An antibody Fv against a cation transport ATPase

Our target is a cation transport ATPase from Halobacteroides halobius, or possibly just one domain of it.

The target sequence: MINSCLGGVKLETANFKVKGITSPQAKSSIESALNKLEGVSQAKFNLKQERQGQVNVKFDKQKTKLKDLKTEVRATGYEVS

The starting Fv, with its heavy and light variable domains: VH: EVKLVESGGGLVAPGGSLKLSCAASGFTVRNQDLSWVRQTPEKRLEWVAYIKGNGDSTYYPDTVKGRFTISRDNAKNTLYLQMSSLKSEDTAIYYCIRTNLNSSYWGQGTTLTVSS VL: DVLMTQTPLSLPVSLGDQASISCRSSQTIDLDDDDSDFEWYLQKPGQSPKLLIYRVSNRYSGVPDRFSGSGSGTDFTLKISRVEAEDLGVYYCFQSSKDQGTFGGGTKLEIK

This is the structural model for those sequences.
Amino acid sequence: MINSCLGGVKLETANFKVKGITSPQAKSSIESALNKLEGVSQAKFNLKQERQGQVNVKFDKQKTKLKDLKTEVRATGYEVS
Amino acid sequence: EVKLVESGGGLVAPGGSLKLSCAASGFTVRNQDLSWVRQTPEKRLEWVAYIKGNGDSTYYPDTVKGRFTISRDNAKNTLYLQMSSLKSEDTAIYYCIRTNLNSSYWGQGTTLTVSS
Amino acid sequence: DVLMTQTPLSLPVSLGDQASISCRSSQTIDLDDDDSDFEWYLQKPGQSPKLLIYRVSNRYSGVPDRFSGSGSGTDFTLKISRVEAEDLGVYYCFQSSKDQGTFGGGTKLEIK
């Protein structure tokens, strides 16, 4: 078989915090913005306490980088360090 | 639509100072990674300032470090480049840039001429 | 400081030719490093520069598939399989690392 599950794409997983959550729309906004990006295979947001949440994202480092994923979440209006 | 408009360029004597402005529309400058890049008369491109979206950390190449300061005003939705101790080699078109998500938005540029 | 050396400085072509532009970095560029990146820009006459290729080999939105980027380590190449009139202008490579960045000196693509 030409393309095994590891031979064709290098996926990396990252987790990062998001703060300033004041809207129930935060989950859909963040997930939609990230899942549209080239190289993102899965992005999930989980709300925590005190207006904070966490993003878990799987991505291809040949197409994007974590710095850019964080910048996209900031563009939806939330804080990411 | 994302738009960046630079202003404040002009003619300055060596050793002088000038502050460039970049008015942003279609996005807020808060939390954005923003840069200034200049193009010399010889058509060389040089990055000259960067401000990170997560705080106020700023970065400069050695050619302008200590003379140039990038800043933003979130209330005015404007990016600035304060330049001092200007030299003839600072003569260039200065572009304001938003680069994120493998995209880049460049303004039209504003021209600085440093001449005796 | 990272030096980016771009060759050739001028590339005269006939329409329909293949064109190849080289960029060499004084330091290794590793995309596994989150702070590292490599891009190609095109500046058409009378315009500001526009992103063409990001992360070595990915075409930006709206860029025709006749453009391809490749390379690793210190050697990078932009190819145009069939040059069209709208491709004329100056091409720049750009590396970024550690919140710093450097452009190559440019390659002017022009008609013979």

Binder residues carry the prefix H: for the heavy chain or L: for the light, and target residues carry none. Numbering runs sequentially along each chain, not by an antibody scheme. We infer each mutation's effect from a model, so structures and outcomes alike are computed, not measured.

The site spans helices and loops. A lysine-rich loop, Lys61 to Lys65, faces the light chain and leads into a helix bearing Lys67, Asp68, Thr71, Glu72 and Arg74, which mostly faces the heavy chain.

1. We begin with valine in place of L:Asn58, a CDR-L2 residue that hydrogen-bonds to the backbone of Gln62 and rests against Lys63. Compared with the starting design, its predicted binding is judged better, and it becomes the running best. Valine gives up the hydrogen bond and lies against Glu38 and Lys63, whose carbon stems may suit a small nonpolar neighbour. Elsewhere, H:Asn102 gains a bond to the Ala33 backbone and L:Asp32 one to Gln62, while H:Tyr50 loses its bond to Lys67.

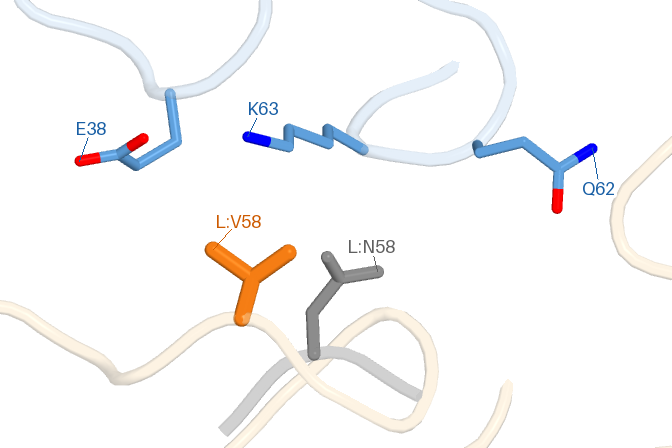
Valine in place of L:Asn58 beside Glu38, Gln62 and Lys63, with the old side chain gray, the new one orange and target residues blue. Dashes in these pictures mark polar contacts in a single prediction; a bond that most other predictions lack is treated as absent in the text.

2. Next comes leucine in place of H:Asn31, which only brushes Arg74, Tyr78 and Glu79 from CDR-H1. With this mutation, the binder is expected to bind about as before, so we keep asparagine. Leucine settles against those residues and Gly77, and H:Arg30 gains a salt bridge to Glu79. Added contact at this edge apparently buys little.

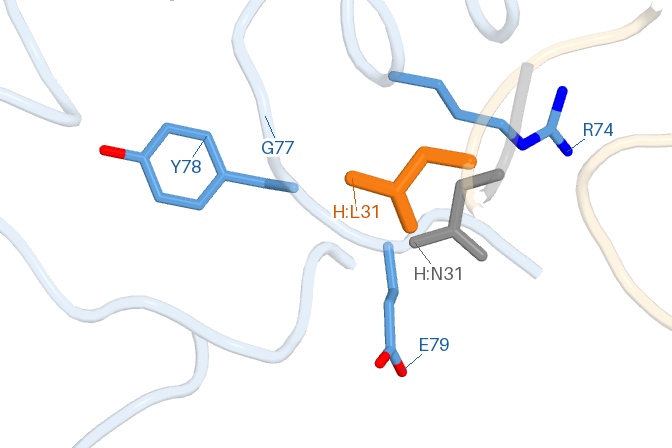
Leucine in place of H:Asn31, with Arg74, Gly77, Tyr78 and Glu79.

3. This mutant combines proline in place of H:Asn100, methionine in place of H:Asn102 and arginine in place of L:Asp32. Both CDR-H3 asparagines touch Glu72, and H:Asn102 hydrogen-bonds to it and to the Ala33 backbone. L:Asp32 bonds to Lys61 and Gln62. With the binder so altered, its predicted grip is greatly loosened, and the model finds no reliable placement for it. Lost hydrogen bonds, a constrained loop or a positive charge near the lysines could each contribute, but we cannot separate them.

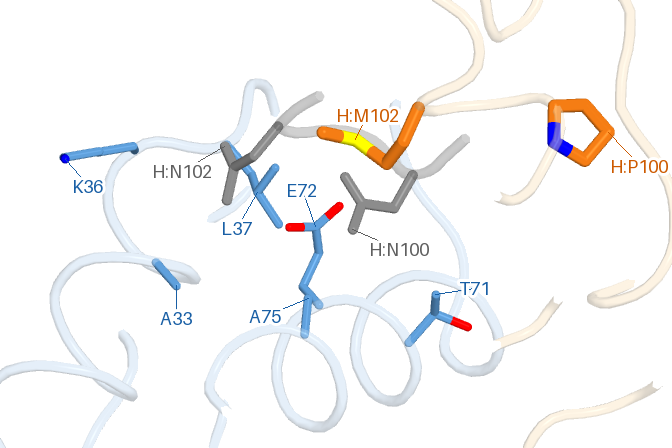
Proline in place of H:Asn100 and methionine in place of H:Asn102, laid onto the earlier pose near Ala33, Thr71, Glu72 and Ala75.

4. Now take arginine in place of H:Asn100, which rests against Glu72. Grafting this alone onto the running best sharply loosens its predicted grip. No trustworthy complex emerges, so contacts cannot explain the result. An opposite charge near Glu72 is evidently not enough in this background.

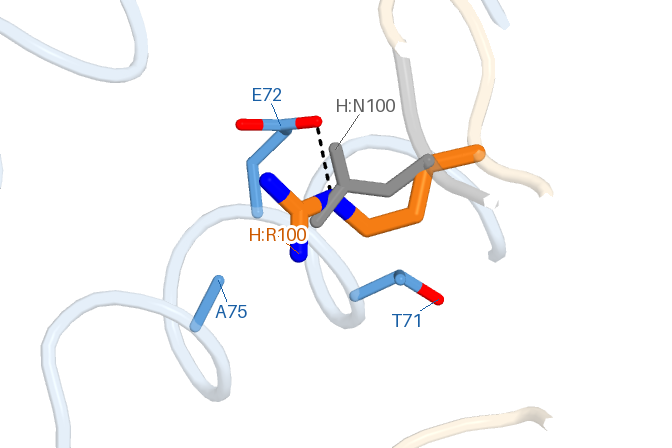
Arginine in place of H:Asn100, with Thr71, Glu72 and Ala75.

5. Here we have histidine in place of H:Asn31, glutamate in place of L:Asp37 and tyrosine in place of L:Val58. The asparagine grazes Arg74, Tyr78 and Glu79, the aspartate forms a salt bridge with Lys65, and the valine touches Glu38 and Lys63. According to the model, the combination greatly decreases binding. The binder's position becomes uncertain. All three side chains grow, so crowding is possible, but none can be singled out.

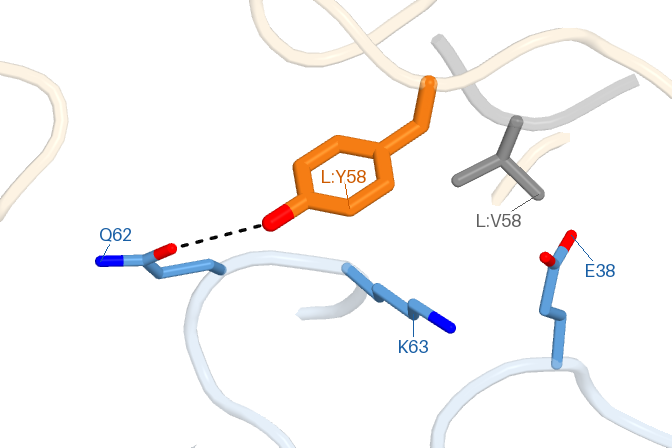
Tyrosine in place of L:Val58, with Glu38, Gln62 and Lys63.

6. We turn to glutamate in place of H:Asp33, which hydrogen-bonds to Thr71 from CDR-H1. Set against the running best, this mutant is predicted to bind better, and we carry it forward. Glutamate leans on Thr71 and makes a salt bridge with Arg74. One extra methylene probably brings the same charge within reach of the arginine.

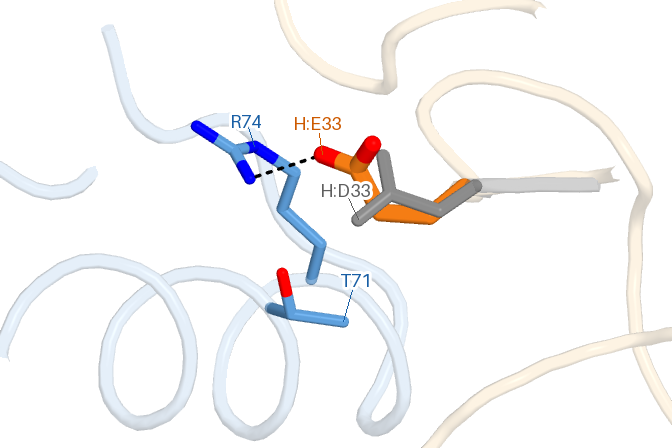
Glutamate in place of H:Asp33, with Thr71 and Arg74.

7. This mutant has arginine in place of H:Asn100, histidine in place of H:Ser104 and phenylalanine in place of L:Leu31. The asparagine touches Glu72, the serine has no lasting target contact, and the leucine skims Lys61 and Gln62. With these, the binder is expected to bind far more avidly, and all three join the running best. Arginine lies along Thr71, Glu72 and Ala75, forming a salt bridge with Glu72. Histidine makes no steady contact, and phenylalanine only grazes Lys61. Meanwhile, H:Gln32 meets Ala75, and L:Asp34 trades its bond to the Leu66 backbone for a salt bridge with Lys61 and a backbone bond with Lys67. It is tempting to credit the arginine, but recall mutant 4. Its fit may depend on H:Glu33, on its companion mutations, or on both.

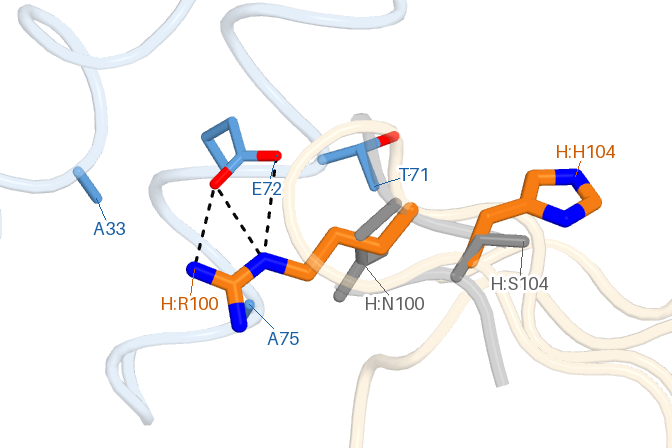
Arginine in place of H:Asn100 and histidine in place of H:Ser104, with Ala33, Thr71, Glu72 and Ala75.

8. Consider glutamate in place of L:Tyr54, a framework residue in light contact with Glu38 and Lys63. The modelled grip is thereby greatly loosened, leaving no dependable pose. Such marginal contacts hardly explain this. Perhaps the ring supports the neighbouring loops, or the new acid is repelled by Glu38.

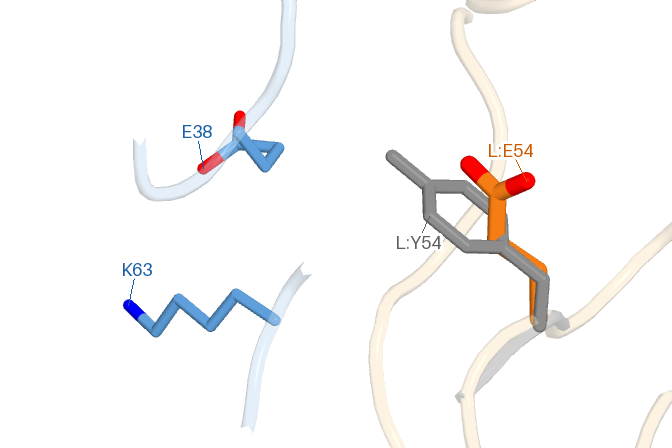
Glutamate in place of L:Tyr54, laid onto the earlier pose beside Glu38 and Lys63.

9. Next is phenylalanine in place of H:Gly53, which just reaches Arg74 from CDR-H2. Grafting it onto the running best leaves the predicted grip about unchanged, so glycine stays. The ring lies against Arg74 and Ser81, but H:Glu33 loses its contacts with Thr71 and Arg74, and H:Gln32 its bond to the Arg74 backbone. Gains and losses plausibly cancel.

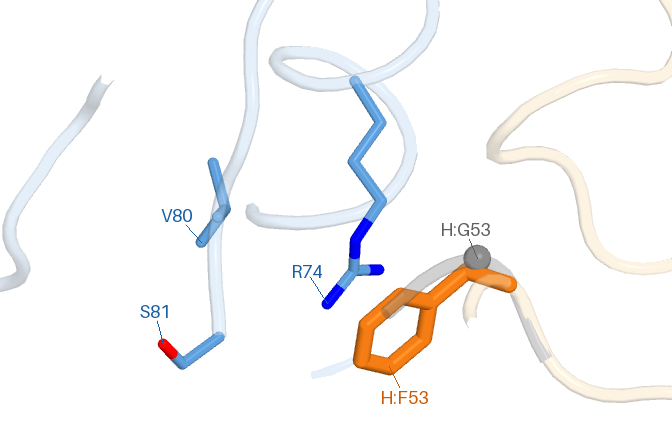
Phenylalanine in place of H:Gly53, with Arg74, Val80 and Ser81.

10. We try proline in place of H:Asn102, which bonds to the Ala33 backbone and holds Glu72 through both side chain and backbone. According to the model, this greatly decreases binding, and no convincing arrangement is found. Proline has neither a side-chain amide nor a backbone NH, so it probably breaks this network. Mutant 3 also lacked this asparagine, which fits.

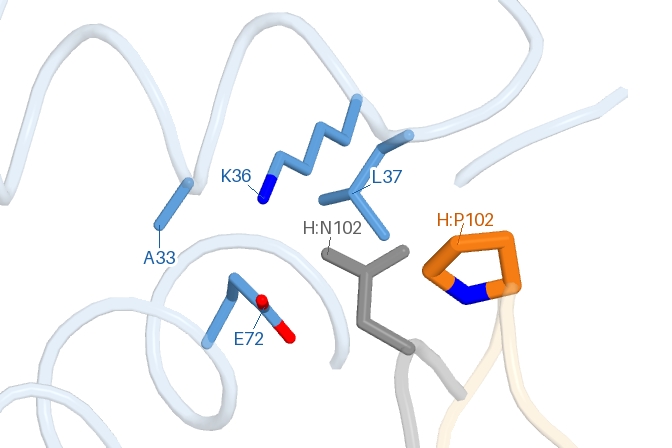
Proline in place of H:Asn102, with Ala33, Lys36, Leu37 and Glu72.

11. Now comes glutamate in place of L:Val58, which sits against Glu38 and Lys63. Compared with the running best, its predicted binding is judged far worse. Glutamate touches Gln62 and does form a salt bridge with Lys63, but the Glu38 contact goes, and H:Gln32 and H:Glu33 slip from Ala75 and Thr71. An acid near Glu38 may shift the whole binder, at a cost the salt bridge cannot repay.

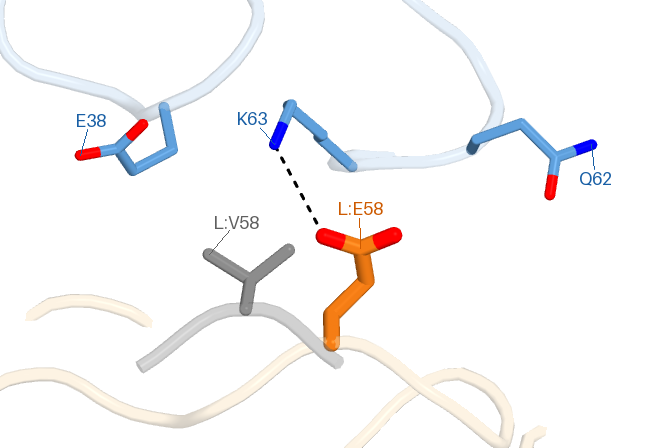
Glutamate in place of L:Val58, with Glu38, Gln62 and Lys63.

12. Take glutamine in place of L:Arg55, which bonds to the Lys61 backbone and stretches along Lys63, Thr64 and Lys65. With glutamine, the binder is expected to bind far less avidly. The backbone bond survives, but the Thr64 contact goes, L:Asp34 loses its links to Lys61 and Lys67, and H:Tyr50 releases Lys67. Despite the surrounding lysines, arginine's length and hydrogen-bonding head seem to help seat this loop.

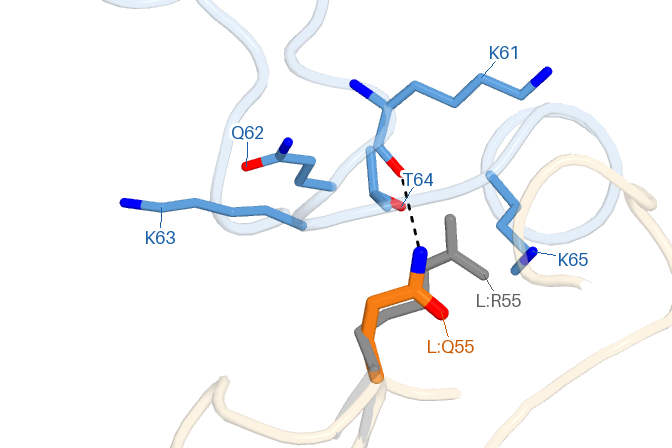
Glutamine in place of L:Arg55, with the loop from Lys61 to Lys65.

13. Here is phenylalanine in place of H:Leu101, which nestles against Leu37 and Asp68 from CDR-H3. The predicted grip is thereby severely loosened, and the model cannot place the binder with confidence. Both side chains are hydrophobic, so shape is the likely problem: a broad, rigid ring may not fit where leucine does.

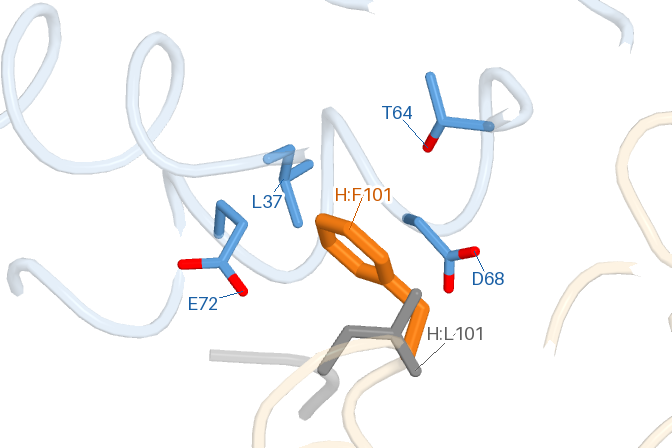
Phenylalanine in place of H:Leu101, laid onto the earlier pose among Leu37, Thr64, Asp68 and Glu72.

14. We move to asparagine in place of L:Arg55, the residue bonded to the Lys61 backbone and lying along Lys63 to Lys65. Grafting it onto the running best greatly weakens the predicted grip. Asparagine bonds to the Lys63 backbone instead and touches Lys65, while L:Asp34 and H:Tyr50 lose the same links as with glutamine. Neither shorter, neutral amide appears able to do arginine's job.

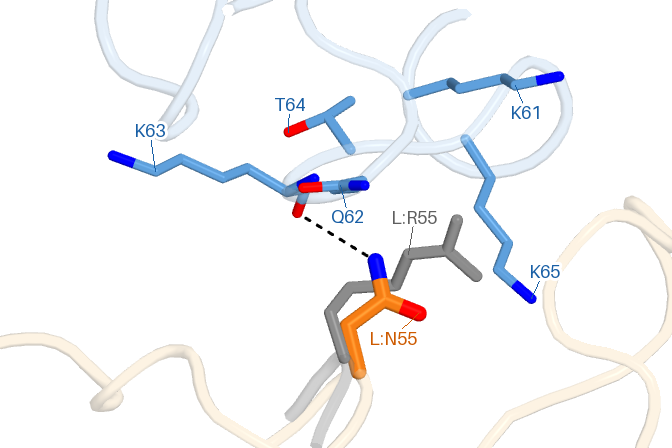
Asparagine in place of L:Arg55, with the loop from Lys61 to Lys65.

15. Consider glutamine in place of L:Asp37, which forms a salt bridge with Lys65 from CDR-L1 but also sits near the like-charged Asp68. According to the model, this greatly decreases binding. Glutamine makes no lasting target contact, and L:Asp32, H:Gln32 and H:Glu33 lose contacts too. The attraction to Lys65 probably outweighs any repulsion from Asp68.

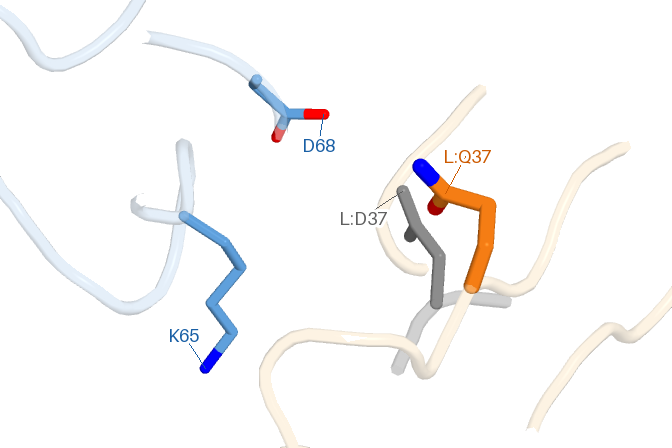
Glutamine in place of L:Asp37, with Lys65 and Asp68.

The best design overall is mutant 7, carrying H:Glu33, H:Arg100, H:His104, L:Phe31 and L:Val58. It is predicted to bind far better than the starting Fv, with a confidently modelled interface.

Its sequence: VH: EVKLVESGGGLVAPGGSLKLSCAASGFTVRNQELSWVRQTPEKRLEWVAYIKGNGDSTYYPDTVKGRFTISRDNAKNTLYLQMSSLKSEDTAIYYCIRTRLNSHYWGQGTTLTVSS VL: DVLMTQTPLSLPVSLGDQASISCRSSQTIDFDDDDSDFEWYLQKPGQSPKLLIYRVSVRYSGVPDRFSGSGSGTDFTLKISRVEAEDLGVYYCFQSSKDQGTFGGGTKLEIK

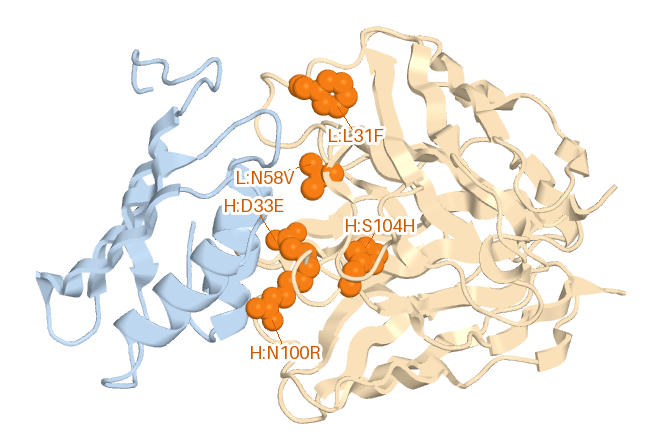
The whole final complex, with the target pale blue, the binder pale orange and side chains that differ from the start as orange spheres.

So what does this target want? Along the helix, the predictions favor a long acid at H:33 to reach Arg74, leucine at H:101 against Leu37 and Asp68, and asparagine at H:102 to bond with Ala33 and Glu72. Arginine at H:100 pairs with Glu72, but is favored only in the company of H:Glu33, H:His104 and L:Phe31.

Around the lysine-rich loop, they favor aspartate at L:37 for Lys65, arginine at L:55 along the backbone, a small nonpolar side chain at L:58, and the original tyrosine at L:54. L:Asp34 and L:Asp99 also pair with Lys61 and Lys67, though neither is varied here.

They disfavor glutamate near Glu38 at L:54 or L:58, neutral amides at L:37 or L:55, phenylalanine at H:101 and proline at H:102. Extra hydrophobic contact at H:31 or H:53 brings no clear predicted gain. Judge each new contact by what it does to the rest of the interface.